Mutations in a nanobody designed against a DUF4160 domain-containing protein

The target, a DUF4160 domain-containing protein from Aquirufa, has this sequence: MPEICRFYGLTIYMFFNDHLPPHFKVKFAEFEANIKILDGSILTGNLPKNKLKLVQAWAEIHTFELITMWDSKIFHSIKPLQ

The starting nanobody, numbered sequentially rather than by an antibody scheme, is: QVQLQESGGGLVQAGGSLRLSCAASGRDFIIFSFGWFRQAPGKEREFVAAIKVYEGTTKYVDSVKGRFTISRDNSKNTVYLEMNSLKPEDTAVYYCGASNRYGGPIDEPGEYSYWGQGTQVTVSS

This is the structural model for those sequences.
């Protein structure tokens, strides 16, 4: 499962899954969630509220890169939230 | 930042057709939603049609359903409004709006952060 980013204890992965809309997976401690790229909503799973806000901010900054990576299925690292 | 330029307005007889274009500058076209709104003199700007570019999802106000079609061409960064069976009450300045807040209500003008300058559509009886 390709890791594409890591920051503030969050690890972010992307792999193609045709059962869900364009998304990425996030892991933080015992928590994991699938997040919709285009609007930042949780598709499945759970994250602590403060960590979800960080993920959503990061995804909003990088939405274009995330969606183009999903469409190409060529996965690469994205700049962490600074 | 995106700049929008509408074209295709004009004078047409009732029952006629026009096609409006909204050309968008910028690289992020695919993550945007686009909406067409119209404003007649002395009235508030009202929703006409919208499209979410990535998914192709559309929404129309009831008064234009079956007559107007919104579409996009991703290769040209352009959104279209094809207007058929035009009526005098369709007379207005038509504005194109764009939003990068994909999950918001696409039929609300407050959702749109970028606007074109408008194009006049006049339908004579």
């Amino acid at each position: 499962m390709p890791e594409i980013c890591r920051f503030y204890g969050l690890t972010i992965y992307m792999f193609f899954n045709d059962h869900l809309p364009p998304h990425f997976k996030v892991k933080f401690a015992e928590f994991e969630a699938n997040i919709k790229i285009l609007d930042g909503s949780i598709l499945t799973g759970n994250l602590p509220k403060n960590k979800l806000k960080l993920v959503q901010a990061w995804a909003e900054i990088h939405t274009f890169e995330l969606i183009t990576m999903w469409d190409s299925k060529i996965f690469h690292s994205i700049k962490p939230l600074q | 930042q995106v700049q929008l330029q509408e074209s295709g307005g004009g004078l047409v007889q009732a029952g006629g057709s026009l096609r409006l274009s909204c050309a968008a500058s910028g690289r992020d076209f695919i993550i945007f939603s686009f909406g067409w709104f119209r404003q007649a003199p002395g009235k508030e700007r009202e929703f006409v049609a919208a499209i979410k570019v990535y998914e192709g999802t559309t929404k129309y106000v009831d008064s234009v359903k079956g007559r107007f079609t919104i579409s996009r061409d991703n290769s040209k960064n352009t959104v279209y409004l094809e207007m058929n069976s035009l009526k005098p009450e369709d007379t207005a300045v038509y504005y194109c709006g764009a939003s990068n807040r994909y999950g918001g209500p696409i039929d609300e003008p407050g959702e749109y952060s970028y606007w074109g300058q408008g194009t006049q559509v006049t339908v004579s009886s």

All structures and binding effects described here are computed, and none are measured.

The first step combines Y54L in the binder's CDR2 loop with Y102S in CDR3. The starting design has no reliable pose, so neither tyrosine has known contacts. The predicted effect on binding is a probable impairment. The variant also lacks a reliable pose, leaving the cost of removing these two aromatic rings unexplained.

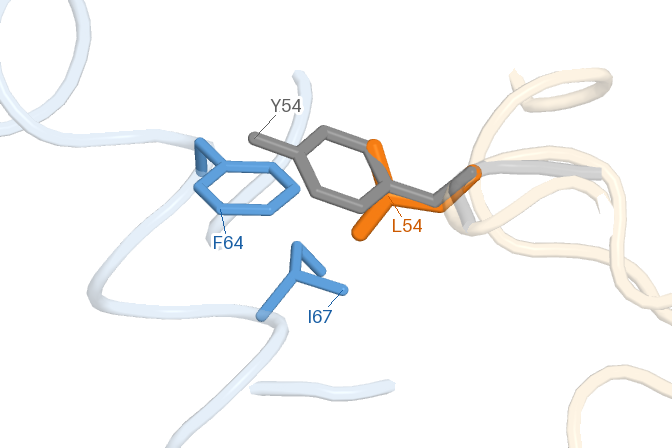
Y54L near target Phe64 and Ile67, with the old binder overlaid on the new pose; in close-ups, old side chains are gray, new ones orange and target residues blue. Here and below, any dashes link polar atoms that lie close in one sampled model; the text goes by what most predictions agree on, which may be fewer bonds.

The next step pairs Y54R with T57I, both at CDR2 positions with no established contacts. Benchmarked against the starting design, the variant ranks lower for predicted binding. Its placement remains uncertain, and the effects of the added charge and the lost threonine hydroxyl cannot be separated.

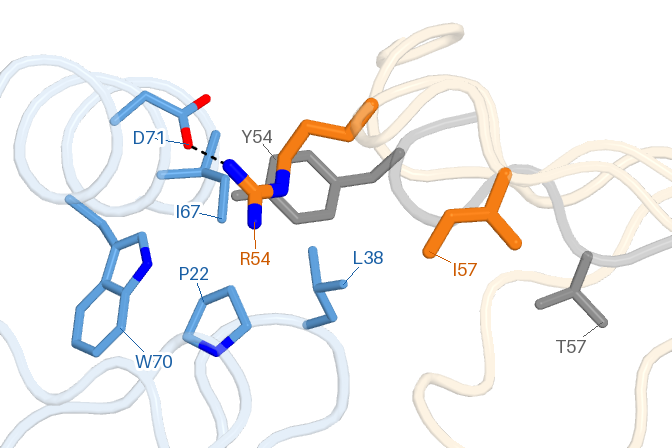
Y54R and T57I, with target Pro22, Leu38, Ile67, Trp70 and Asp71.

E55D shortens an acidic side chain in CDR2, while Y102Q exchanges a ring for an amide, again without known contacts. With both in place, the binder is predicted to underperform the starting design. No dependable pose emerges to show why.

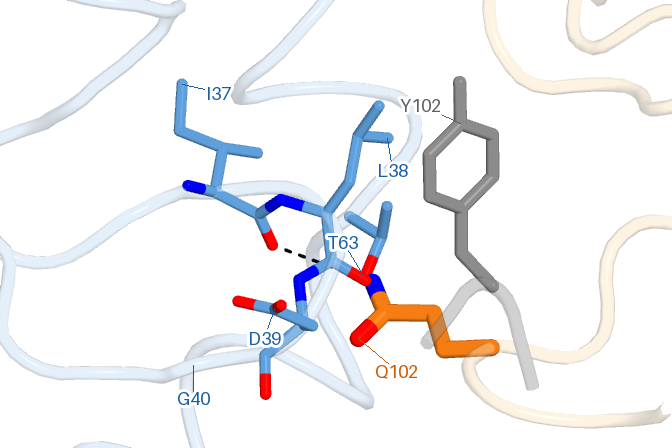
Y102Q, with target Ile37, Leu38, Asp39, Gly40 and Thr63.

N100K replaces a neutral CDR3 residue, whose contacts are likewise unknown, with a positively charged one. Predicted affinity goes up. The binder now settles into a defined pose, with Lys100 grazing target Glu60. Attraction to this acidic residue may help, although the contact is light. This variant becomes the best design so far.

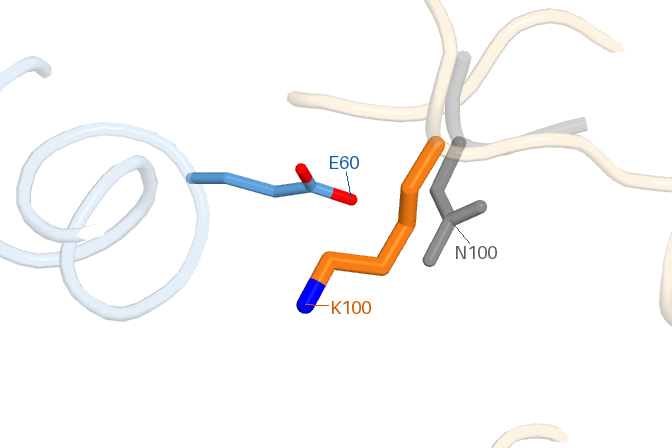
N100K, with target Glu60.

D28E lengthens a CDR1 residue that rests against target Phe64, and G103K adds a side chain where CDR3 brushes target Asp39. Modeled together, they appear to leave binding essentially unaffected. Glu28 stays on Phe64 and Lys103 lies against Asp39, but this pairing of opposite charges brings no evident net benefit. Neither mutation is retained.

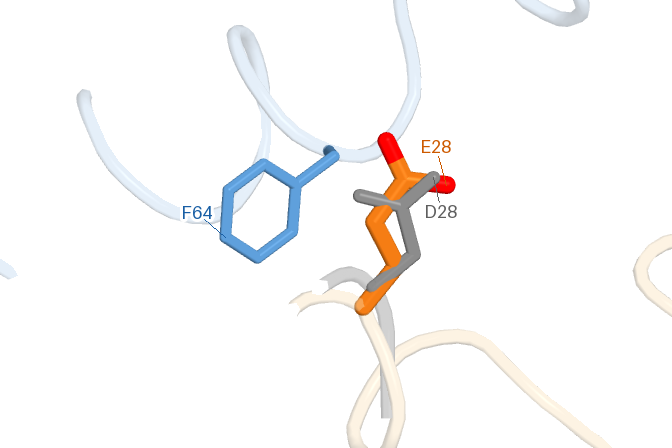
D28E, with target Phe64.

I31L alters a CDR1 residue that sits against Thr63, Phe64 and Ile67 on a target helix. Should it be made, recognition of the target is expected to deteriorate. Leu31 reaches the same residues, but neighboring binder Ile30 loses contact with Phe64. The branching of isoleucine probably suits this largely nonpolar patch better and helps position the loop.

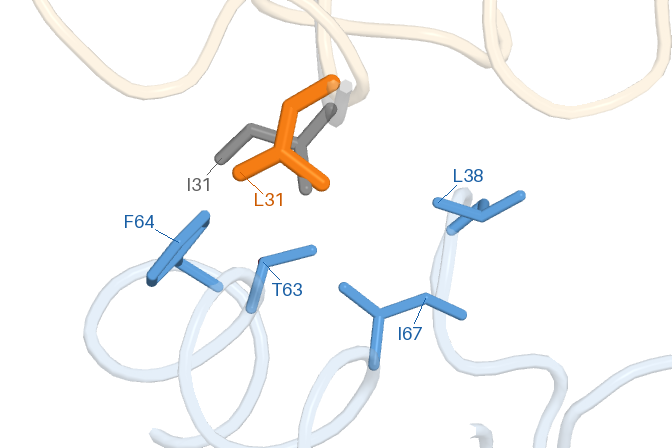
I31L, with target Leu38, Thr63, Phe64 and Ile67.

I31L is next combined with Y102N, changing both the contact with that helix and a tyrosine that lies on target Leu38. The prediction for the pair is a probable impairment, and the pose becomes uncertain. Asparagine offers little nonpolar surface to a leucine, but I31L is unfavorable alone, so the contribution of Y102N is unclear.

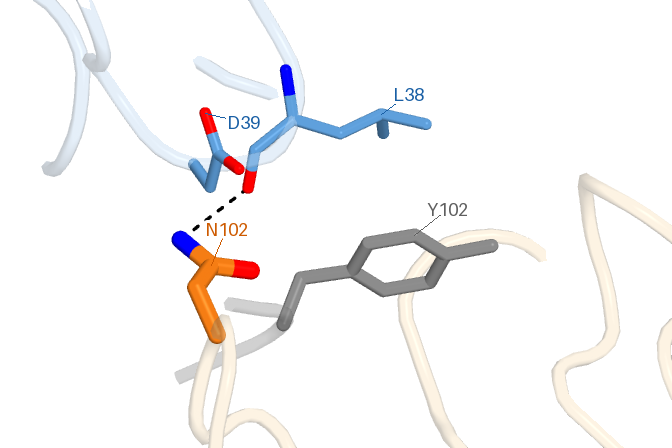
Y102N, with target Leu38 and Asp39.

I31V trims the same helix-facing isoleucine, while K100N reverts the lysine that grazes target Glu60. Against the best design so far, the variant ranks far lower for predicted binding. It has no reliable pose. This is consistent with undoing the earlier gain at position 100, and the smaller valine may add to the loss.

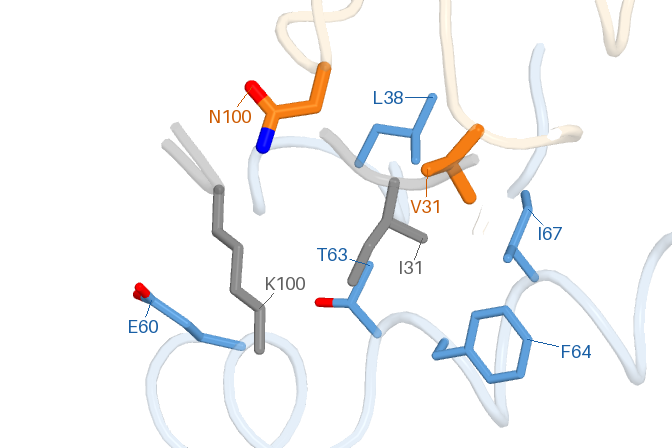
I31V and K100N, with target Leu38, Glu60, Thr63, Phe64 and Ile67.

E111G removes an acidic CDR3 side chain that has no persistent contact with the target. With it in place, the binder is predicted to outperform the best design so far by a wide margin. Gly111 makes no lasting contact either, but the interface shifts. Binder Lys100 hydrogen-bonds to the backbone of target Glu60, and binder Arg101 settles on target Leu38, close to the similarly charged Lys36. The salt bridge from binder Glu55 to Lys36 is lost. Glycine may let CDR3 adopt a better shape, or losing a negative charge may ease its approach to an acidic surface. E111G is carried forward.

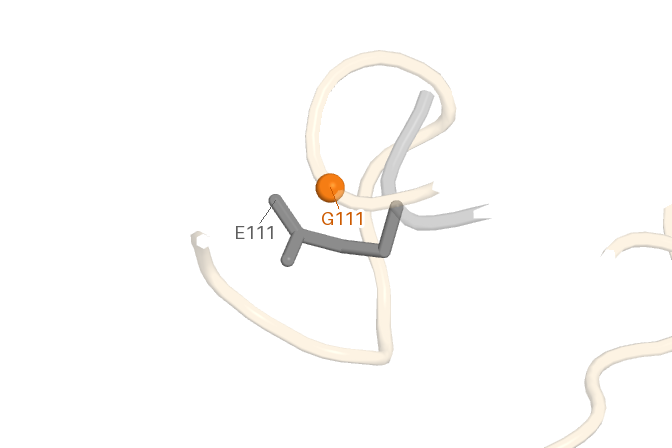
E111G, with no target residue close enough to be drawn.

I31F enlarges a side chain that now nestles among target Leu38, Thr63 and Phe64. Predicted affinity goes down sharply, and the binder no longer has a well-defined pose. The ring is probably too bulky here. Together with the leucine result, this suggests that shape matters at position 31 as well as hydrophobicity.

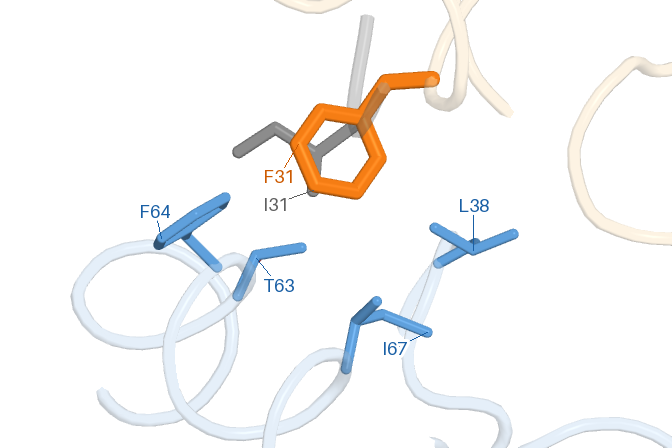
I31F, with target Leu38, Thr63, Phe64 and Ile67.

E55D, now tested alone, shortens a glutamate that lightly touches target Lys36 and Leu38. In the model, it appears to impair binding severely. No dependable pose remains. Since the charge is unchanged, reach may be what matters, although such light contacts hardly explain so large an effect.

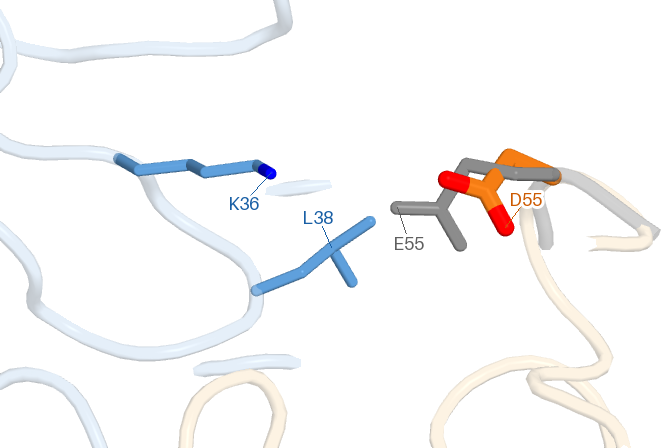
E55D, with target Lys36 and Leu38 and the variant overlaid on the earlier design's pose.

Y102P replaces a tyrosine that hydrogen-bonds to the backbone of target Ile37 and lies against Leu38, Asp39, Gly40, Gln56, Ala59 and Glu60. Should it be made, recognition is expected to deteriorate greatly. Pro102 holds no lasting contact, and binder Lys100 loses its hydrogen bond to Glu60. Binder Arg101 moves away from Lys36, takes over the bond to Ile37 and rests on Glu60, while Glu55 regains its salt bridge. These changes apparently cannot replace a ring that spans a target loop and helix. Proline may also distort CDR3.

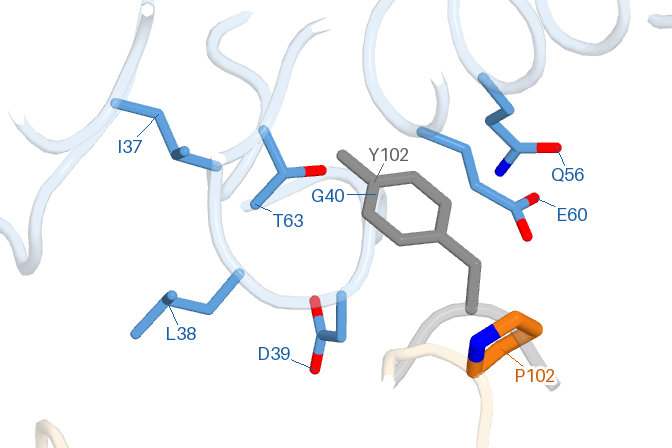
Y102P, with target Ile37, Leu38, Asp39, Gly40, Gln56, Glu60 and Thr63.

D28E returns at the contact with target Phe64, this time with S99N at a CDR3 position that has no persistent contact. The predicted effect is a probable improvement. Glu28 still rests on Phe64 and Asn99 stays off the target, while binder Tyr102 gains a hydrogen bond to the backbone of target Gly40. A small adjustment of CDR3 could be responsible, but neither mutation is tested alone. Both are carried forward.

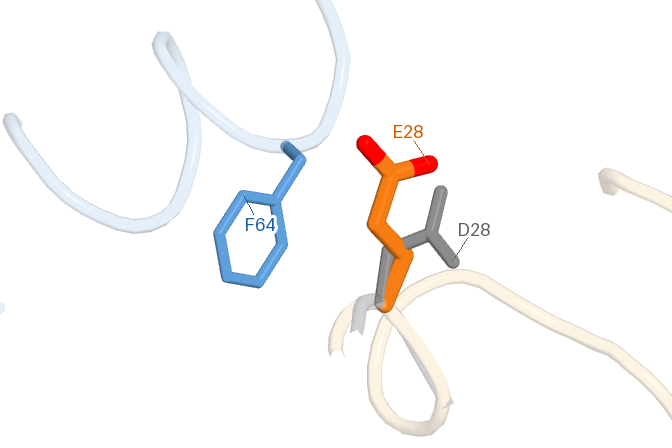
D28E, with target Phe64.

P109E changes another CDR3 residue without a lasting target contact. Benchmarked against the best design so far, the variant ranks about equally for predicted binding. Glu109 also stays clear of the interface, which may explain why the charge is tolerated. The mutation is not kept.

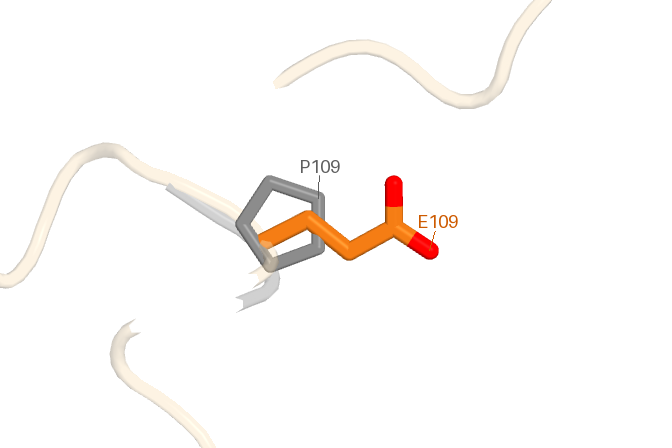
P109E, with no target residue close enough to be drawn.

T57I is paired with R101K. Binder Thr57 has no persistent contact, whereas Arg101 lies on target Leu38 and Asp39, near the positive charge of Lys36. With both mutations, the binder is predicted to underperform the best design so far. Ile57 stays off the target, and Lys101 only brushes Glu60. Binder Glu55 gains contact with Leu38, but Ile31 loses it, and Lys100 loses its bond to the Glu60 backbone. The lost contacts may outweigh any relief from charge repulsion.

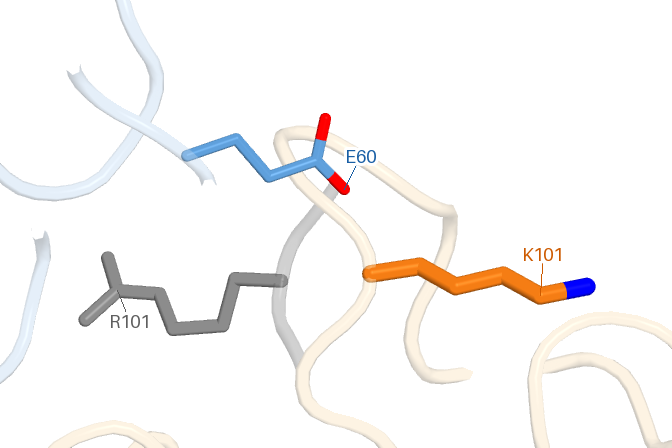
R101K, with target Glu60 and the old binder overlaid on the new pose.

R101K next removes the same arginine from Leu38 and Asp39 alongside S113D, which changes a binder serine with no lasting contact. Predicted affinity goes down. Asp113 remains off the target, and the contacts of Lys101, Glu55, Ile31 and Lys100 shift as in the previous step. Binder Tyr102 also trades its hydrogen bond to Gly40 for one from its own backbone to Glu60. The recurring pattern suggests that R101K drives much of the rearrangement.

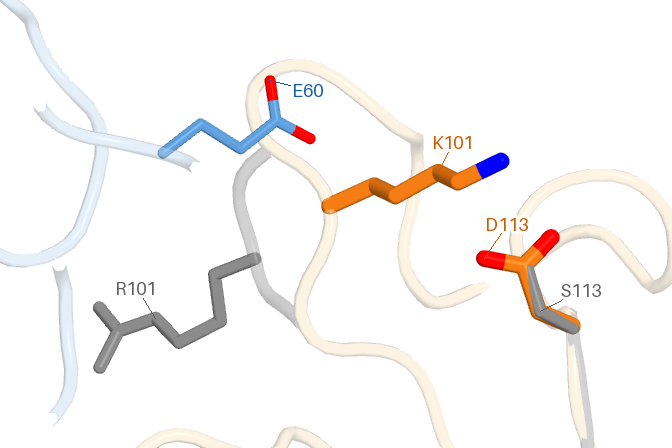
R101K and S113D, with target Glu60 and the old binder overlaid on the new pose.

R101K is then modeled alone, isolating the arginine that covers target Leu38 and Asp39. It appears to impair predicted binding severely. Lys101 lies against Glu60 and binder Glu55 against Leu38, while Lys100 again loses its hydrogen bond. In this background, the broad, flat end of arginine seems to suit the target loop better than lysine does, despite the nearby Lys36.

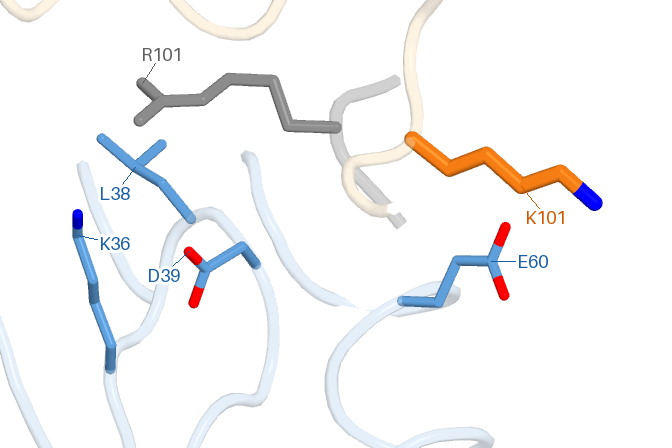
R101K, with target Lys36, Leu38, Asp39 and Glu60.

Y54W enlarges a CDR2 tyrosine that contacts target Pro22, Leu38, Ile67 and Asp71 and hydrogen-bonds to Asp71. Should it be made, recognition is expected to deteriorate greatly. Trp54 keeps the three nonpolar partners but loses Asp71 entirely, and binder Arg101 moves away from Lys36. The site probably needs both a ring and a hydroxyl placed to reach the aspartate.

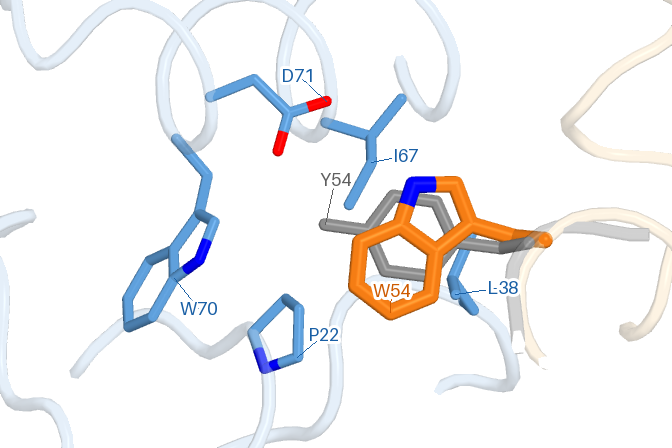
Y54W, with target Pro22, Leu38, Ile67, Trp70 and Asp71.

R101K, again at the contact with Leu38 and Asp39, is combined with G104R at a CDR3 glycine that has no persistent contact. The prediction for this pair is a probable improvement, and both mutations are kept. Arg104 makes no lasting contact, and Lys101 only grazes Glu60. Binder Tyr102 gains hydrogen bonds to the Ala59 backbone and, through its own backbone, to Glu60, while losing the one to Gly40. As before, Glu55 gains Leu38, Ile31 loses it, and Lys100 loses its bond to Glu60. Because R101K alone is strongly unfavorable, G104R accounts for the recovery in this background, perhaps by restricting the loop or adding positive charge near an acidic surface. Its effect alongside Arg101 is untested.

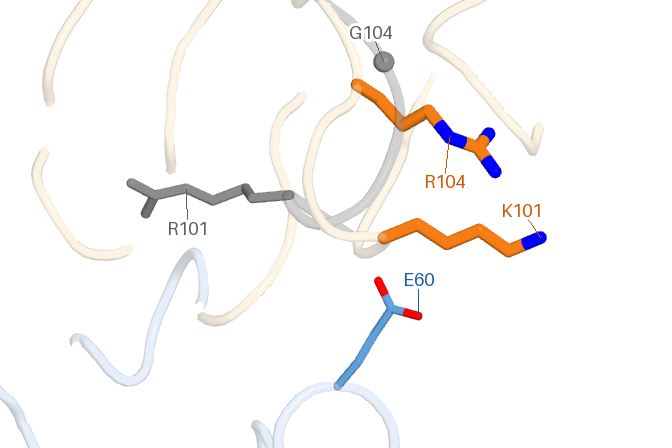
R101K and G104R, with target Glu60 and the old binder overlaid on the new pose.

This variant is the best design overall, with a confidently modeled interface and far better predicted binding than the start. It carries D28E, S99N, N100K, R101K, G104R and E111G: QVQLQESGGGLVQAGGSLRLSCAASGREFIIFSFGWFRQAPGKEREFVAAIKVYEGTTKYVDSVKGRFTISRDNSKNTVYLEMNSLKPEDTAVYYCGANKKYGRPIDEPGGYSYWGQGTQVTVSS

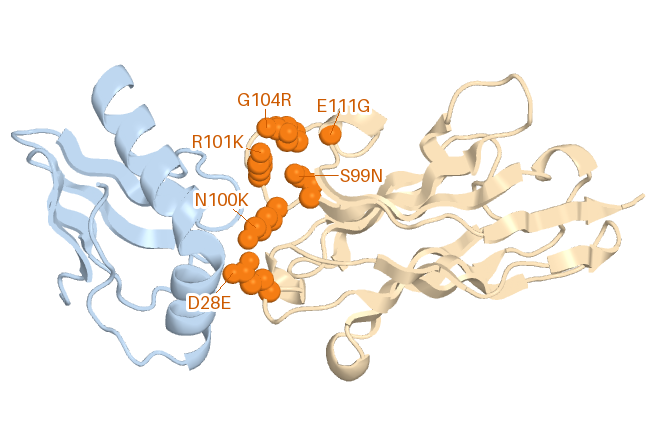
The final complex, with the target pale blue, the binder pale orange and side chains that differ from the start as orange spheres.

Against this target, the predictions favor a tyrosine at binder position 102, spanning the Ile37 to Gly40 loop and the helix bearing Ala59 and Glu60, and hydrogen-bonding to the backbone of both. They favor a second tyrosine at 54, with its ring on Pro22, Leu38 and Ile67 and its hydroxyl at Asp71. Isoleucines at 30 and 31 cover the patch formed by Thr63, Phe64 and Ile67, with Glu28 also on Phe64. Position 55 suits glutamate, which in the final model rests on Leu38 and forms a salt bridge with Lys36.

The predictions also favor a more positive CDR3, with lysine at 100, glycine in place of Glu111, and arginine at 101 unless lysine there is accompanied by Arg104. They disfavor leucine or phenylalanine at 31, tryptophan at 54, aspartate at 55 and proline at 102, so even conservative replacements at the main contacts are best treated with caution.